# Substitutions in a nanobody against a SnoaL-like protein

The target is a SnoaL-like domain-containing protein from Actinomycetes: MTIKQLTLHAFQEFANGNLEPLRPLLHENFVEHNPNNPSGRDAFIESIAQAPVAAAELTLHRVIADDTHVVVHYLMTTPGTTQSVVDIWRFENHQIVEHWDVVQQL

The starting binder is a nanobody: QVQLVESGGGLVQAGGSLRLSCAASRSEFDFPIMGWYRQAPGKQRELVADISEDGSTNYADSVKGRFTIARDNAKNTAYLQMNSLKPEDTAVYYCNAALSESRRLVLWGQGTQVTVSS

Predicted starting complex, target first:
Amino acid sequence: MTIKQLTLHAFQEFANGNLEPLRPLLHENFVEHNPNNPSGRDAFIESIAQAPVAAAELTLHRVIADDTHVVVHYLMTTPGTTQSVVDIWRFENHQIVEHWDVVQQL
Amino acid sequence: QVQLVESGGGLVQAGGSLRLSCAASRSEFDFPIMGWYRQAPGKQRELVADISEDGSTNYADSVKGRFTIARDNAKNTAYLQMNSLKPEDTAVYYCNAALSESRRLVLWGQGTQVTVSS
Repeated sequence: MTIKQLTLHAFQEFANGNLEPLRPLLHENFVEHNPNNPSGRDAFIESIAQAPVAAAELTLHRVIADDTHVVVHYLMTTPGTTQSVVDIWRFENHQIVEHWDVVQQL
Repeated sequence: QVQLVESGGGLVQAGGSLRLSCAASRSEFDFPIMGWYRQAPGKQRELVADISEDGSTNYADSVKGRFTIARDNAKNTAYLQMNSLKPEDTAVYYCNAALSESRRLVLWGQGTQVTVSS
């Protein structure tokens, strides 16, 4: 599977409430650049399980990838709130080693 | 990039028929559920019909017996046959495709206008 396919599969399973595909996908020493999220595989998984994204409707706009990065652009919709989100995932050896995001309140 | 492309809308007289198509061309995704919603001016978007990969269907009560949804899984395309159209069917029709069985990860089409004149 390509890193694009790995990322999309993780999003599909996450949308179904299954975070277990993330555990082998994230590197143990995964680095998060958003100061509101923890670095580290297990801490990150625990954090996103409690975040609004875990329950929101996600409207996929585009997925763009090169050999090392996957960018996912989507809308995150909760009651009364819609945000445009860009997640950027960097891969080494088919594992996620870094993450950035950009969020625009709509 | 994956997009839903809708076609088949237009102007039709009451009692007429239209067939909408929605294609996810060049898609590497499987779509557990595909369907249509509609939104008339000043109203909320409402489900019209959806269809699962296994062919199971749901219809809004207002369209049962008049509309038929089908899909071609090999082409990632859904079709909505709309018969016996009424002026109250006038709306923008939006294709929707779920990438998850929960329906929380979705694609939306741009919408196609259907106008039914009396």

The target site comprises a helix spanning Lys4 to Asn16, a helical turn from Val53 to Ala55, and a strand from Glu57 to Val63. The nanobody meets it mostly through CDR3, with CDR1 alongside. Numbering is sequential along each chain.

All structures and binding outcomes here are predicted from modeled complexes, not measured. Every substitution is in the binder, and each variant is compared with the parent sequence, the best design up to that point.

## Serine 102 to threonine

What does serine 102 to threonine do to binding? Nothing notable; predicted binding holds steady.

In CDR3, Ser102 hydrogen-bonds to the target's Ala15 backbone and makes a backbone hydrogen bond to Asn16. Threonine keeps the first bond and trades the second for packing against Asn16. Both residues carry a small hydroxyl side chain, which may explain the even exchange. The parent sequence stays.

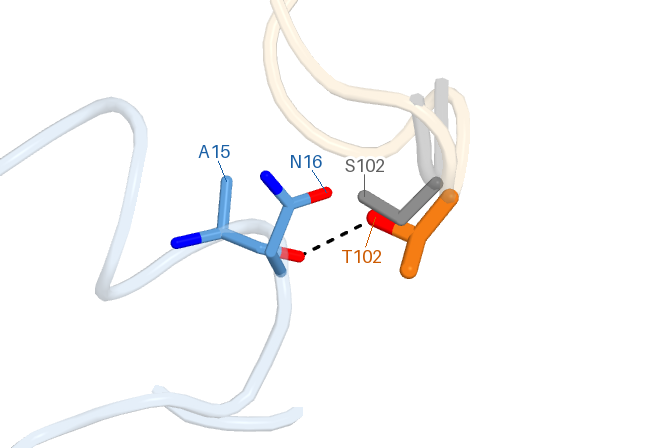
Serine 102 to threonine beside Ala15 and Asn16, with the old side chain gray, the new one orange and target residues blue. The close-ups each come from a single predicted structure, whose polar contacts are dashed; the text goes by what most predictions agree on, which may be fewer bonds.

## Aspartate 30 to glutamine, serine 102 to aspartate, leucine 107 to glycine

Does this variant count as a gain, a loss or neutral for binding? A large predicted loss.

No reliable complex emerges. In the parent sequence, CDR1's Asp30 only grazes the target's Gln12, while CDR3's Leu107 rests on Leu60. Glycine removes that hydrophobic side chain, and aspartate at 102 brings a negative charge near the target's Ala15 backbone carbonyl. Either could hurt, but their effects are not separated.

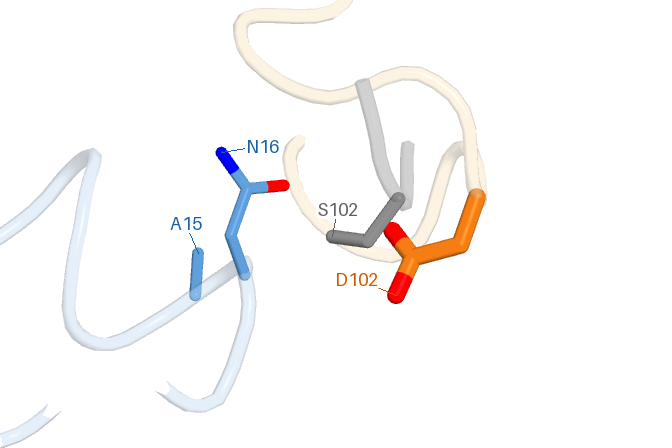
Serine 102 to aspartate near the target's Ala15 and Asn16, overlaid on the parent pose.

## Phenylalanine 29 to methionine, serine 100 to glycine, serine 102 to leucine

Would you call this variant a gain or a loss for binding? Seemingly a severe loss, by prediction.

The model cannot place it with confidence. Before the change, Phe29 of CDR1 lies against the target's Leu8, and Ser100 of CDR3 brushes Gln12, Ala15 and Asn16. Leucine lacks the hydroxyl of Ser102, and glycine may loosen the loop, though no single substitution can be blamed.

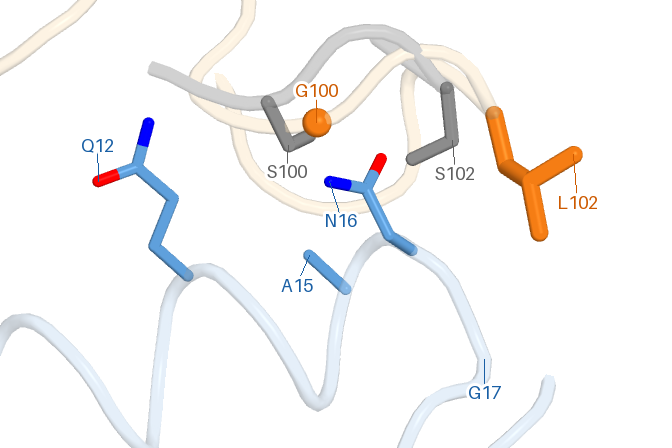
Serine 102 to leucine and serine 100 to glycine near the target's Gln12, Ala15 and Asn16.

## Leucine 99 to phenylalanine

True or false: this variant binds less tightly than the parent sequence. True, it is predicted to bind less tightly.

Phenylalanine keeps this CDR3 position's backbone hydrogen bond to the target's Gln12 and adds packing on Gln12 and Leu60. However, the binder's Glu101 and Ser102 lose their backbone hydrogen bonds to Asn16. The ring may crowd the loop, costing more than it adds, so Leu99 stays.

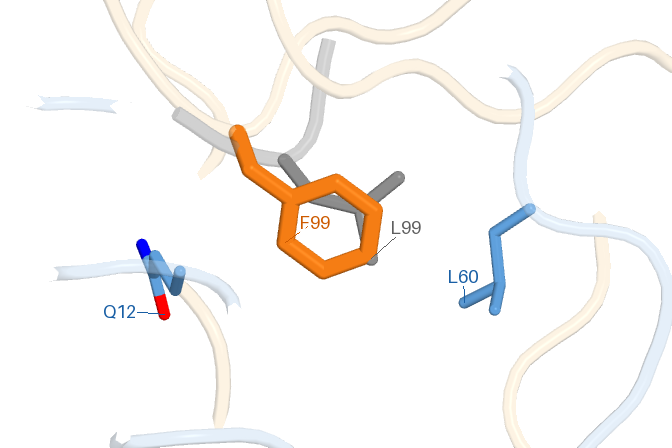
Leucine 99 to phenylalanine beside the target's Gln12 and Leu60.

## Aspartate 30 to asparagine, leucine 99 to histidine

Is binding gained or reduced with this pair? Sharply reduced, according to the prediction.

The variant has no dependable pose. Asparagine removes a charge at the edge of the interface, while histidine puts a polar ring where Leu99 sits near the target's Gln12 and Leu60. Polarity beside that leucine is a plausible cause, but neither substitution is tested alone.

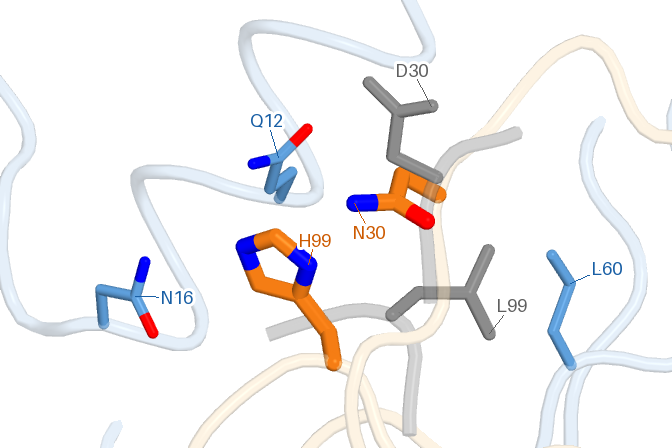
Leucine 99 to histidine and aspartate 30 to asparagine, with the target's Gln12, Asn16 and Leu60.

## Leucine 99 to asparagine, leucine 105 to arginine

What do these substitutions do to binding? They greatly weaken predicted binding.

CDR3's Leu105 normally nestles against the target's Phe11, Gln12 and Leu58. Replacing both leucines brings an amide and a positive charge to a largely nonpolar patch. The cost of burying them could explain why no convincing complex forms.

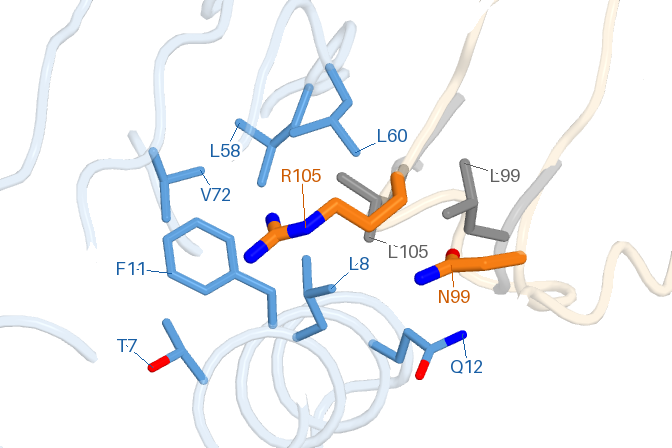
Leucine 105 to arginine and leucine 99 to asparagine, overlaid on the parent pose near the target's Phe11, Gln12, Leu58 and Leu60.

## Glutamate 28 to methionine, arginine 104 to tryptophan

Is this variant a gain, a loss or neutral for binding? A heavy loss in the model.

No trustworthy pose is found. CDR1's Glu28 has no steady target contact, but CDR3's Arg104 hydrogen-bonds to the target backbone at Phe14, Ala15, Val53, Ala54 and Ala56. Carbonyls exposed at helix ends suit arginine's positive, donor-rich tip. Tryptophan cannot reproduce that network, making it the likelier cause.

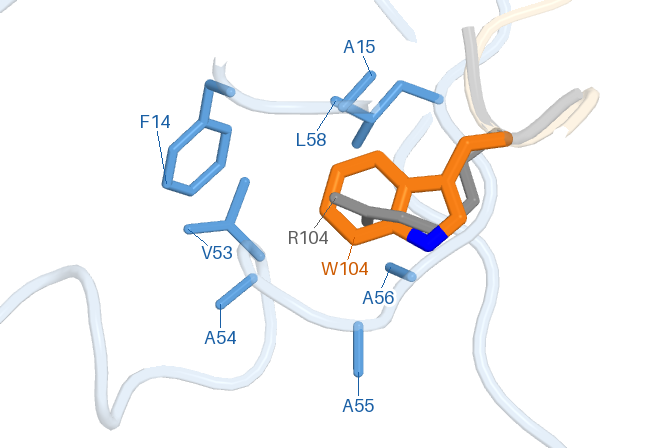
Arginine 104 to tryptophan, overlaid on the parent pose among the target's Phe14, Ala15 and Val53 to Ala56.

## Serine 100 to arginine

In your view, is serine 100 to arginine a gain or a loss for binding? Seemingly a loss, as modeled.

Where serine hardly touches the helix, arginine leans on the target's Gln12 and Asn16 and forms a salt bridge with Glu13. Yet the binder's Leu99 and Glu101 lose their backbone hydrogen bonds to Gln12 and Asn16. The long side chain appears to disturb the loop's fit, and Ser100 is retained.

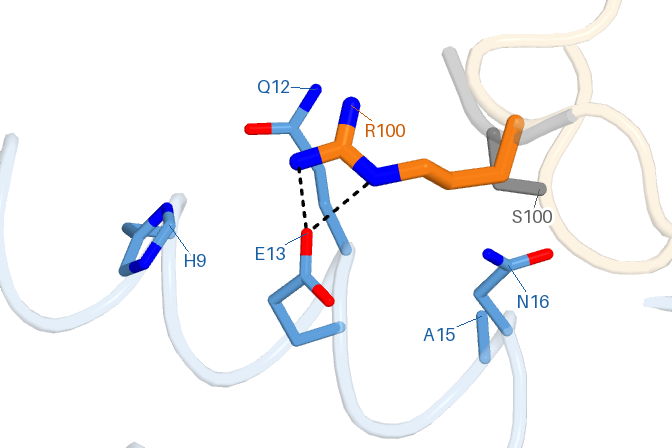
Serine 100 to arginine beside the target's Gln12, Glu13 and Asn16.

## Arginine 104 to aspartate, leucine 105 to phenylalanine, leucine 107 to phenylalanine

True or false: this variant binds less tightly than the parent sequence. True, and the predicted drop is large.

It cannot be docked with confidence. Aspartate reverses the charge facing the target's backbone carbonyls, and the rings add bulk where leucines meet the target's Phe11, Leu58 and Leu60. Repulsion and crowding may both contribute.

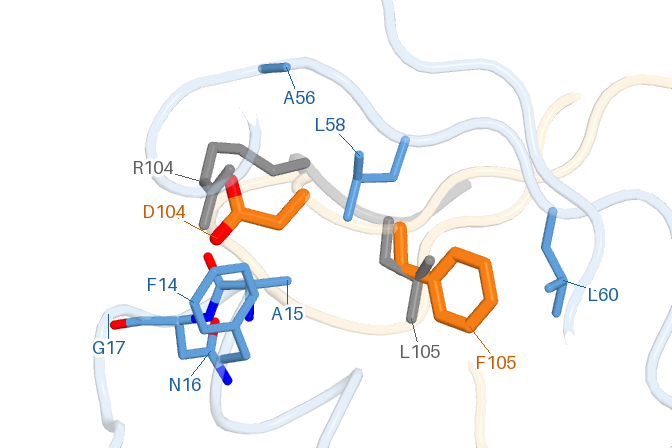
Arginine 104 to aspartate and leucine 105 to phenylalanine, overlaid on the parent pose near the target's Phe14, Ala15, Ala56 and Leu58.

## Serine 27 to valine, phenylalanine 29 to leucine, serine 102 to threonine

Is binding gained or reduced with these three? Gained, in the prediction.

In CDR1, Val27 just reaches the target's Leu8, where serine had no steady contact, and Leu29 takes over phenylalanine's packing there. Thr102 keeps serine's hydrogen bonds and also rests on Asn16. The binder's Asp30 gains a backbone hydrogen bond to Gln12, while some packing on the target's Glu57 and Thr59 disappears.

Threonine alone was neutral, so the CDR1 substitutions probably contribute, perhaps by seating that loop better on the helix. This variant becomes the parent sequence.

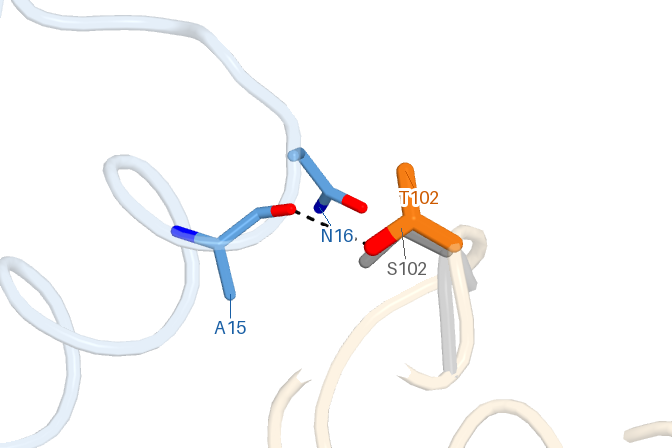
Serine 102 to threonine beside the target's Ala15 and Asn16.

## Leucine 99 to phenylalanine, leucine 105 to alanine

What does this pair do to binding? Very little; predicted binding is about level.

Ala105 holds only the target's Leu58, giving up Phe11, Gln12 and Ala15. Phe99 keeps its hold on Gln12 and spreads onto Phe11, Ala15 and Leu60, while the binder's Thr102 loses its contacts. Since phenylalanine alone was a loss on the earlier parent, the smaller neighbor may be making room for it. Neither substitution is carried forward.

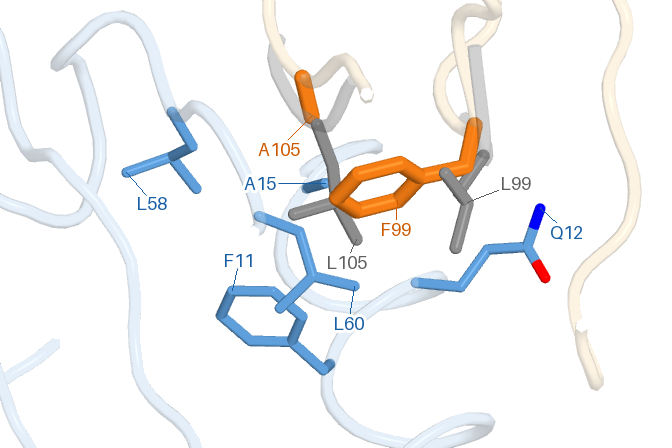
Leucine 99 to phenylalanine and leucine 105 to alanine, with the target's Phe11, Gln12, Ala15, Leu58 and Leu60.

## Glutamate 28 to isoleucine, valine 106 to arginine

Would you label this variant a gain, a loss or neutral for binding? A predicted gain.

Glu28 skims the target's Gln5, whereas Ile28 lightly touches Leu8 and Gln12. The binder's Val27 gains packing on Lys4 as Leu29 leaves Leu8. In CDR3, Arg106 loses valine's contact with the target's Thr59 but preserves backbone pairing with Leu58 and Leu60. These contacts do not clearly explain the gain or assign it to either substitution. Both enter the parent sequence.

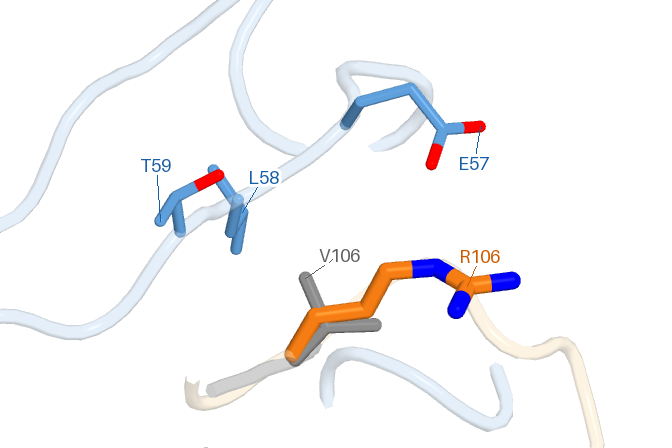
Valine 106 to arginine beside the target's Glu57, Leu58 and Thr59.

## Serine 100 to tyrosine, arginine 106 to asparagine

Would you judge this variant a gain or a loss for binding? Seemingly a major loss, as computed.

The model settles on no clear complex. Ser100 now sits against the target's Ala15, where tyrosine may be too bulky. Asparagine favors strand geometry less than valine or arginine does, so it could also unsettle the pairing with the target's Leu58 and Leu60.

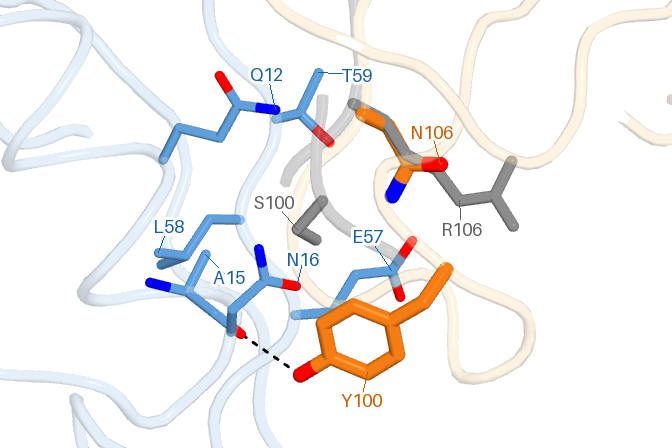
Arginine 106 to asparagine and serine 100 to tyrosine, near the target's Ala15, Asn16 and Glu57 to Thr59.

## Isoleucine 28 to tyrosine, serine 100 to leucine, arginine 104 to glycine

True or false: this variant binds less tightly than the parent sequence. True, it is expected to bind far less tightly.

No credible pose remains. Tyrosine enlarges a marginal contact, leucine adds bulk beside the target's Ala15, and glycine erases Arg104's side-chain hydrogen bonds. Losing that network is a likely cause, though it is not isolated.

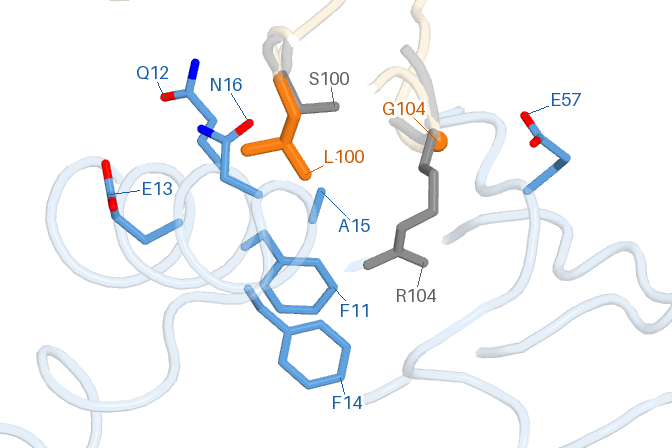
Arginine 104 to glycine and serine 100 to leucine, overlaid on the parent pose beside the target's Phe11 to Asn16 and Glu57.

## Phenylalanine 31 to tyrosine

Is binding gained or reduced with phenylalanine 31 to tyrosine? Gained, the model predicts.

Neither ring at this CDR1 position contacts the target steadily. Elsewhere, binder residues Leu29, Arg104 and Leu105 gain packing on the target's His9, Glu57 and Ala15, respectively. The added hydroxyl may act indirectly through loop shape, but the mechanism is unclear. Tyr31 joins the parent sequence.

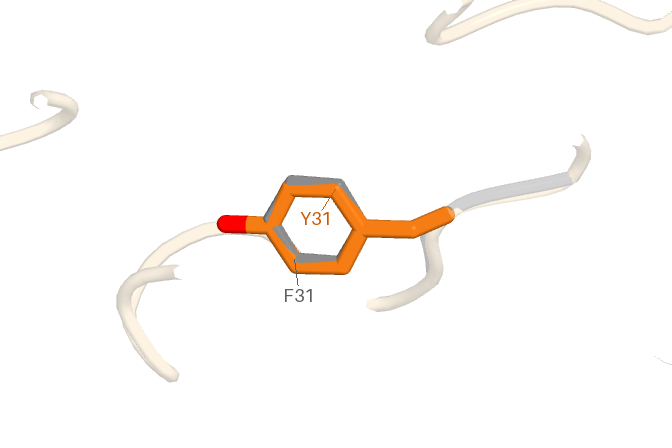
Phenylalanine 31 to tyrosine, with no target residue close enough to draw.

## Leucine 107 to glycine

What does leucine 107 to glycine do to binding? It weakens predicted binding drastically.

Leu107 lies on the target's Leu60, and with glycine the model finds no secure pose. This substitution was part of an earlier large loss and now produces one alone. Glycine probably both removes hydrophobic cover and loosens the neighboring strand pairing. Leu107 stays.

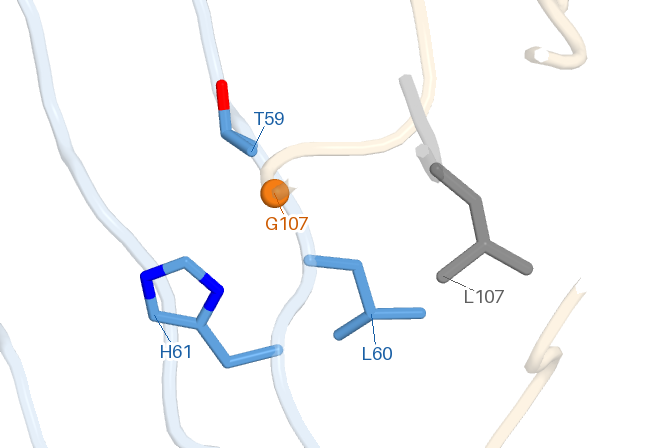
Leucine 107 to glycine, overlaid on the parent pose beside the target's Thr59, Leu60 and His61.

## The final design and what the target favors

The best design carries Val27, Ile28, Leu29, Tyr31, Thr102 and Arg106. Its modeled interface is confident, and its predicted binding is far better than the starting nanobody's.

Its sequence is: QVQLVESGGGLVQAGGSLRLSCAASRVILDYPIMGWYRQAPGKQRELVADISEDGSTNYADSVKGRFTIARDNAKNTAYLQMNSLKPEDTAVYYCNAALSETRRLRLWGQGTQVTVSS

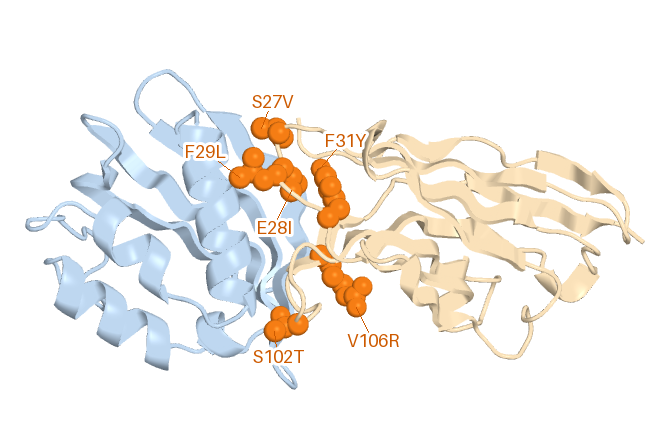
The final complex, with the target pale blue, the binder pale orange and substituted side chains as orange spheres.

The predictions favor an interface carried by CDR3. Binder Arg104 supplies hydrogen bonds to the target backbone around Ala15 and Ala54, and every variant replacing it fares badly, though always alongside other substitutions. Position 106 pairs with the target strand through its backbone and accepts valine or arginine. Leu107 covers the target's Leu60, while binder positions 99 and 105 suit nonpolar side chains of balanced size: two leucines, or phenylalanine with alanine.

Along the target helix, the models prefer a small serine at binder position 100 and serine or threonine at 102. In CDR1 they favor aliphatic residues at 27 to 29, as a group, and tyrosine at 31. They argue against glycine at 107 and, less directly, against polar residues at 99 and 105. They also disfavor added bulk at 99 or 100 that wins new contacts at the expense of hydrogen bonds to the target's Gln12 or Asn16.